User: The target is a polymerase nucleotidyl transferase domain-containing protein: MSDATAHTIRPVADEVPANFIERIVDTLHPEQVWLFGSRARGAAGPESDWDFMAILDDDASEEDLDTASVWKRLRDLRLARVEVFTMTRSEFEKWRMSLGTLAEIVTSTGVVVYGR

The starting minibinder is: MSEEKRKRYDEHKEEYEKTKKRAKRIEEILASTGDDEKELRETLENHLKFYLKDIAHFEKYLKENQ

This is the structural model for those sequences.
């Protein structure tokens, strides 16, 4: 039946450990968090990374947009193979329909797991 | 060149420069990050990979539309 559609939207969001989302939200205060990549598509193995994109307010600090700074603040999640990317809301909206960009990859492969 | 086309070109140029700056920041950190920080290096390299792909995307557009 309609299992392909139900499979696509149902099981991936329920599989995200709540503490991953809690740590990301407490640290970055994002407007949204997306899970993307192989885990969002349901194609992940047990050794696959958890790829999250945190969509931040446009006045986000340089530190919140800097890979090393975010890594340091969230390094407790690295043992669980969690990767956290950040992008401002304006940047995300501007590029999410531009095929081949990171923003588009997040949009086409991901699901929202936190946000308003 | 139409005004709309110029605007899209400028938007790509701006993003290209911004993304190159982010990539350069990561490359500078990698140059000063030792082998004893393997997990940091892996994250930086993974993010750099995506930034380099975005750079190539914007670069191709700019080349084809100037």
């Amino acid at each position: 039946m309609s299992d392909a559609t139900a499979h696509t939207i149902r099981p991936v969001a329920d599989e995200v450990p709540a503490n991953f989302i809690e740590r990301i939200v407490d640290t970055l205060h994002p407007e949204q968090v997306w899970l993307f990549g192989s885990r969002a598509r349901g194609a992940a193995g047990p050794e696959s990374d958890w790829d999250f994109m945190a969509i931040l307010d446009d006045d986000a600090s340089e530190e919140d947009l800097d890979t090393a700074s975010v890594w340091k603040r969230l390094r407790d999640l690295r043992l669980a193979r969690v990767e956290v990317f950040t992008m401002t809301r304006s940047e995300f909206e501007k590029w999410r329909m531009s095929l081949g960009t990171l923003a588009e990859i997040v949009t086409s492969t991901g699901v929202v797991v936190y946000g308003r | 060149m139409s005004e709309e086309k110029r605007k899209r070109y400028d938007e790509h140029k701006e993003e290209y420069e911004k993304t190159k700056k982010r990539a350069k920041r990561i490359e500078e950190i990698l140059a000063s990050t030792g082998d004893d920080e393997k997990e940091l290096r892996e994250t930086l390299e993974n993010h750099l990979k995506f930034y380099l792909k975005d750079i190539a995307h914007f670069e191709k557009y700019l080349k084809e539309n100037q």

How does it sit?

Model: Two helices meet the target. The first sets H12 and E15 against target W95, while the second runs across target W71, E83, F85 and L102. Every structure, gain, loss and neutral result here is computed rather than measured.

User: What does the binder replacement H12F do?

Model: It scores far below the starting design, which remains the template, our running best. Both rings lie against target W95, and binder E11 gains contact with target K94, so the contacts leave the drop unexplained.

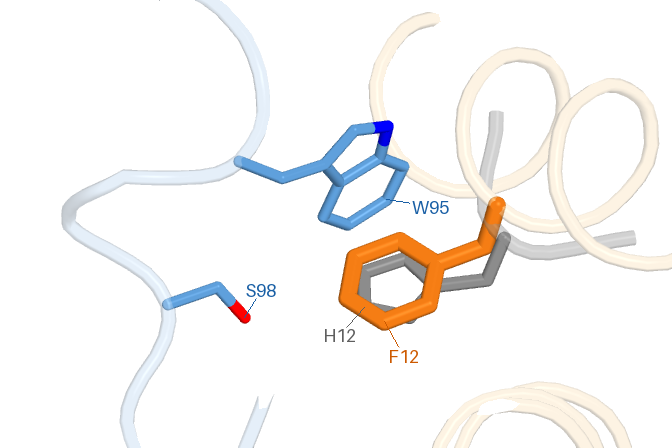
H12F beside target W95 and S98, with the old side chain gray, the new orange and target residues blue. These views use one predicted model apiece and draw its polar contacts as dashes; the description keeps to bonds found in a majority of the models.

User: And K18R, T43I and H57D together?

Model: A large predicted loss, with no reliable pose. In the template, K18 pairs with target E91, T43 hydrogen-bonds to target R78 and E83, and H57 to target L99's backbone. Isoleucine lacks threonine's hydroxyl, which may matter, but any of the three could be responsible.

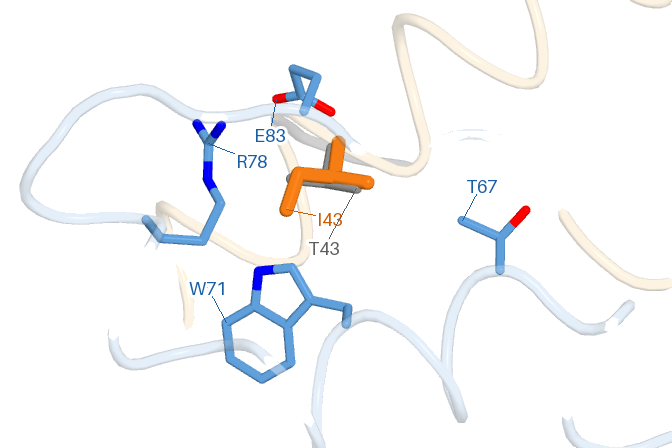
T43I overlaid on the earlier pose, near target W71, R78 and E83.

User: How about E11K, E39R and F50Y?

Model: They are predicted to be strongly deleterious, and the binder's placement becomes uncertain. Both glutamates only graze the target, whereas F50 rests on target F85 and L102. An added hydroxyl might suit that greasy patch poorly, though the charge reversals could also contribute.

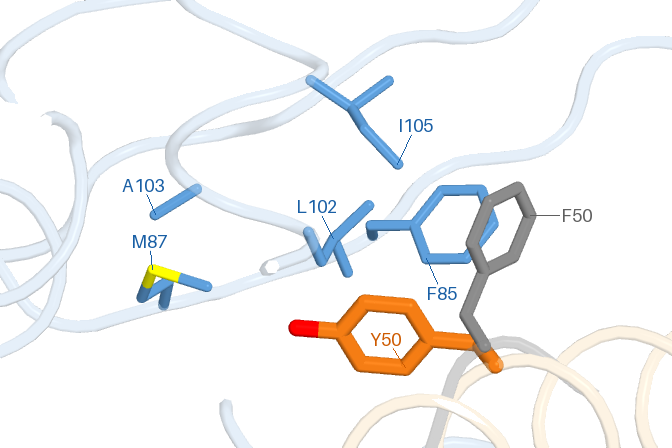
F50Y overlaid on the earlier pose, near target F85, L102 and I105.

User: What about K18R, I26V and F58L?

Model: This round ranks far lower, without a dependable pose. The replacements alter K18's salt bridge to target E91, shorten I26 near target T67, and remove F58's ring from target W95 and T101. Their effects cannot be separated.

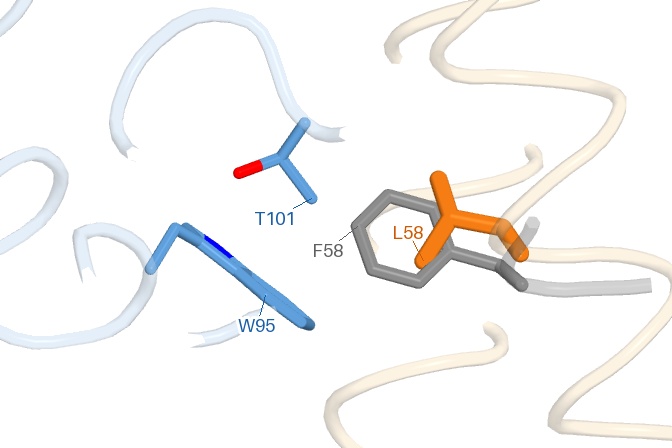
F58L beside target W95 and T101.

User: What does K53N do?

Model: It is predicted to improve binding and joins the template. Lysine has no stable partner here on helix 2, while the shorter asparagine hydrogen-bonds to target G100's backbone, plausibly securing the helix against that loop. Binder E11 also gains contact with target K94.

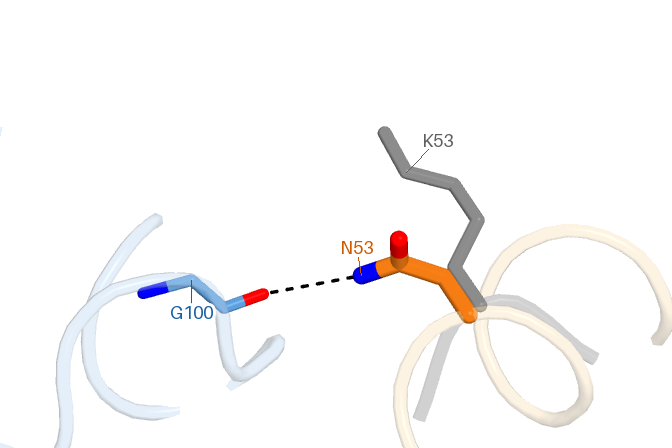
K53N beside target G100.

User: And L40F with N46F?

Model: The pair scores above the template, and both carry forward. F40 keeps leucine's contact with target W71 and adds A68. F46 lies against target D51, E83 and F85, which asparagine only brushes. Broader packing probably helps, though neither ring can take sole credit.

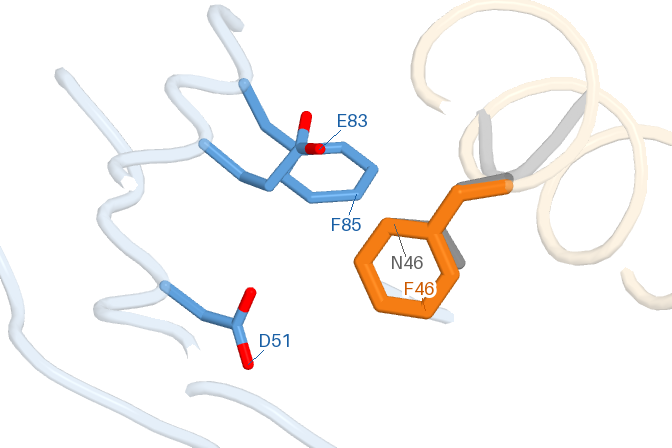
N46F beside target D51, E83 and F85.

User: How do E11L, E39D and Y51L fare?

Model: They are predicted to impair binding severely, and no trustworthy pose emerges. In the template, E11 contacts target K94 and W95, E39 pairs with target R78, and Y51 skims target T67. Which disturbance matters is unclear.

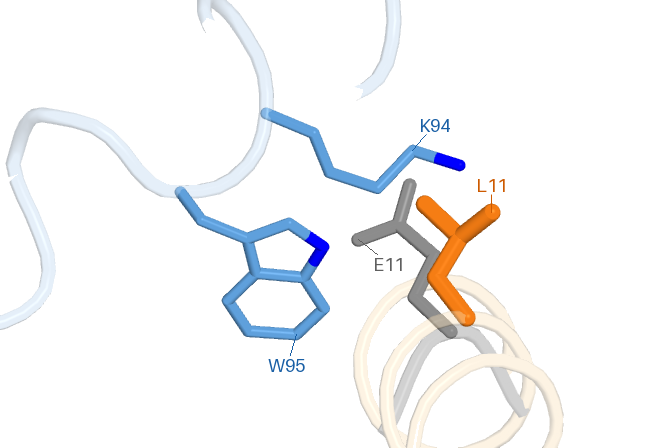
E11L overlaid on the earlier pose, near target K94 and W95.

User: What about E39M, T43N and F50M?

Model: This set scores far below the template. M39 gives up the salt bridge to target R78. N43 still hydrogen-bonds to target E83, but loses threonine's packing there and its bond to target W71. M50 retains phenylalanine's partners, so the contacts point tentatively toward the other two replacements.

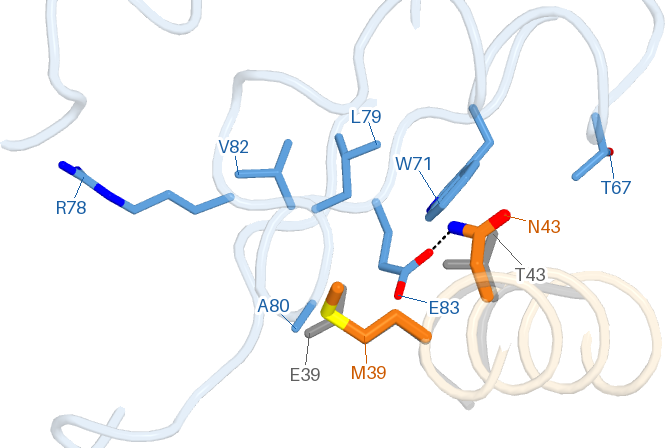
T43N and E39M near target W71, R78 and E83.

User: And E15A, E39D and E42Y?

Model: A predicted gain, so all three enter the template. A15 still touches target W95 but removes a negative charge beside target E91. Y42 packs against and hydrogen-bonds to target D49, where glutamate has no lasting contact. Binder E14 now pairs with target K94, and binder R22 gains contacts with target L65 and T86. Together these may outweigh two lost contacts: position 39's salt bridge to target R78, and binder L44's packing against target T67.

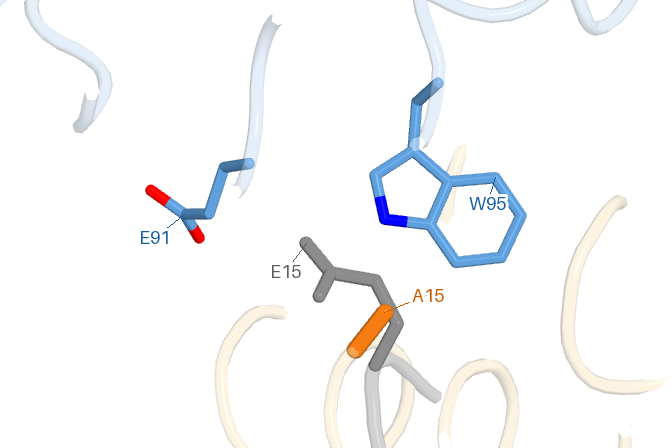
E15A beside target E91 and W95.

User: What do E11D and K18L do?

Model: They are predicted to be neutral, so the template stands. D11 adds a salt bridge to target K94, and position 18 hardly reaches target E91 either way. Binder R22 loses its hold on target L65 and T86, possibly offsetting the new bridge.

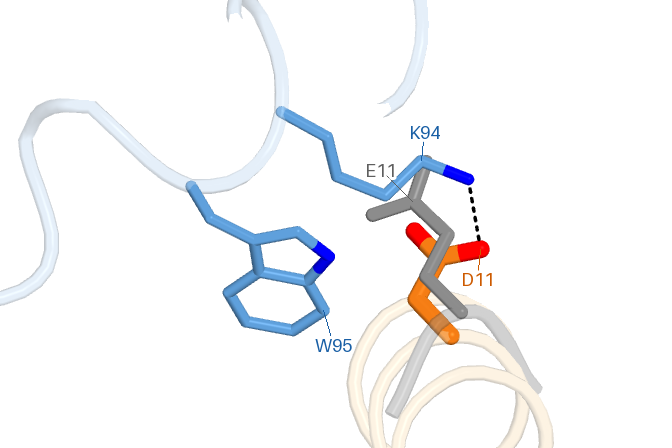
E11D beside target K94 and W95.

User: How about F40L with D54K?

Model: The pair ranks far lower and cannot be placed reliably. F40L removes the ring lying on target A68 and W71. D54 hydrogen-bonds to target L102's backbone, presumably as an acceptor, a role lysine cannot fill. Since earlier templates dock with L40, D54K is the likelier cause.

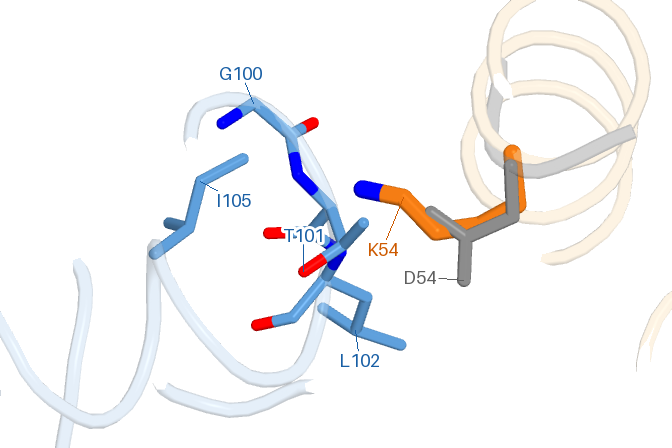
D54K overlaid on the earlier pose, near target G100, T101 and L102.

User: And D39Q with F50M?

Model: They score level with the template and are not kept. Position 39 stays peripheral, and methionine covers target F85 and L102 as phenylalanine does, although binder H47 loses its hydrogen bond to target E83. This tolerance casts suspicion on T43N in the earlier round containing F50M.

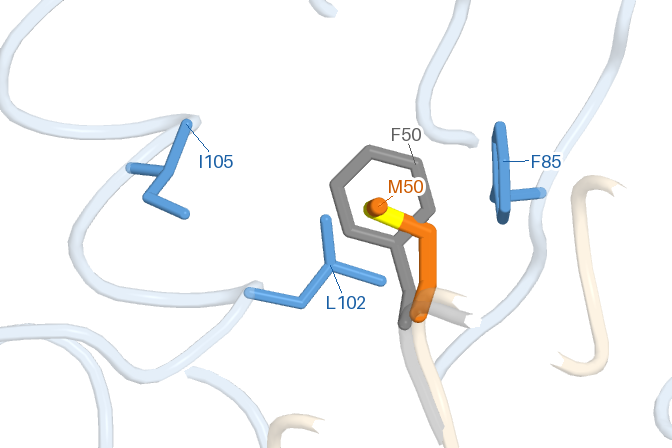
F50M beside target F85, L102 and I105.

User: What does R22L do?

Model: It ranks about the same, leaving the template unchanged. Leucine forfeits arginine's hydrogen bonds to the backbone of target L65 and T86, and binder E14's salt bridge to target K94 also disappears. These helix 1 contacts therefore look dispensable.

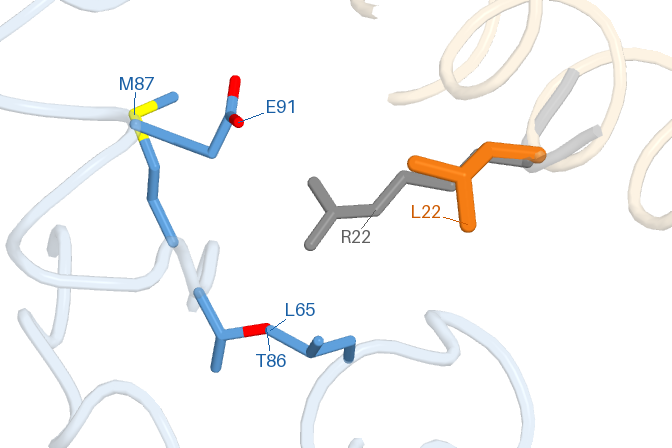
R22L near target L65, T86 and E91.

User: What about E11D, Y42W and F46Y?

Model: The predicted effect is neutral, and none carries forward. D11 forms a salt bridge with target K94 and Y46 adds a hydrogen bond to target D51, while W42 loses tyrosine's bond and packing with target D49. The changes may cancel, or each may matter little.

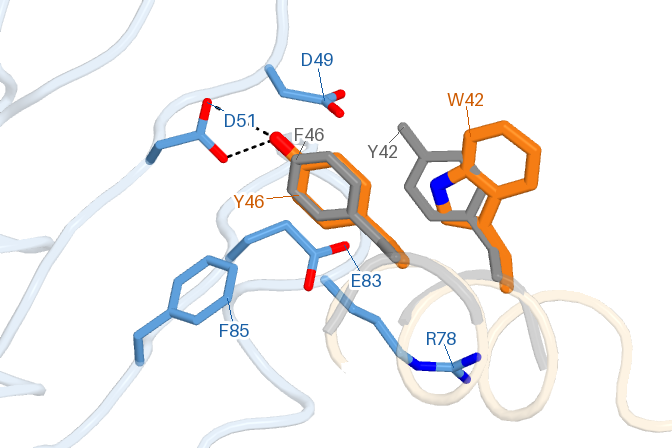
F46Y and Y42W near target D49, D51, E83 and F85.

User: And Y42F with F58M?

Model: A predicted loss, so the template stays. Lacking the hydroxyl, F42 loses the bond to target D49. M58 still touches target W95, but without an aromatic ring. Binder E14's salt bridge goes, while binder L44, H57 and Y61 gain packing. The previous round loses the same bond to target D49 without a net cost, so F58M may contribute.

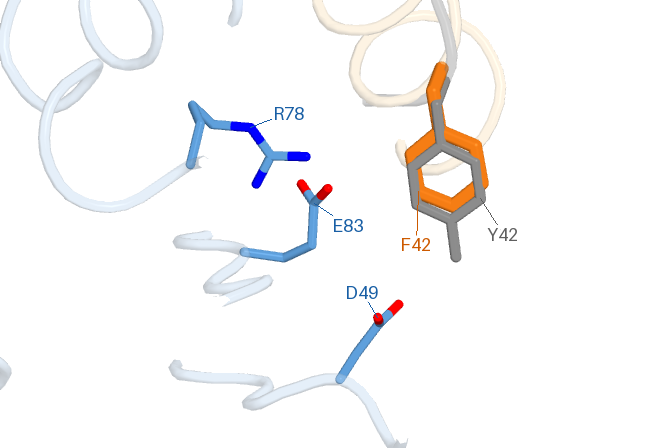
Y42F near target D49, R78 and E83.

User: How do R8A and E59K fare?

Model: They score on a par with the template and are not adopted. Alanine loses arginine's contact with target W95, apparently at little cost, and position 59 has no consistent target partner in either form.

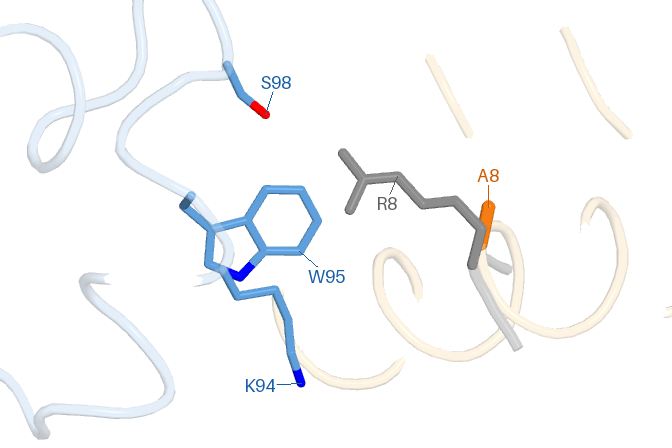
R8A near target K94, W95 and S98.

User: Which design is best overall?

Model: The template carrying E15A, E39D, L40F, E42Y, N46F and K53N. It scores far above the start, with a confidently predicted interface.

Its sequence is: MSEEKRKRYDEHKEAYEKTKKRAKRIEEILASTGDDEKDFRYTLEFHLKFYLNDIAHFEKYLKENQ

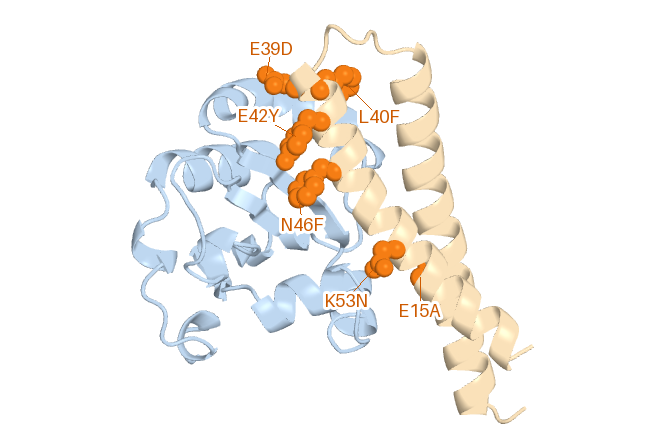
The final complex, with the target pale blue, the binder pale orange and changed side chains as orange spheres.

User: What does this target want from a binder?

Model: The predictions favor a helix 2 that mixes broad packing with short polar side chains. Aromatics at binder positions 40 and 46 cover target W71 and F85, Y42 reaches target D49, and phenylalanine or methionine at 50 meets target L102. Binder T43 and H47 hydrogen-bond to target E83, while binder N53 and D54 engage the backbone of the target's G100–L102 loop. Around target W95, the favored binder residues are H12, a small uncharged A15, and F58. Binder positions 8, 22 and 59 appear tolerant.

The predictions argue most directly against phenylalanine at 12. Less certainly, because those replacements come in groups, they disfavor replacing T43, putting lysine at 54, or leaving an acid beside target E91.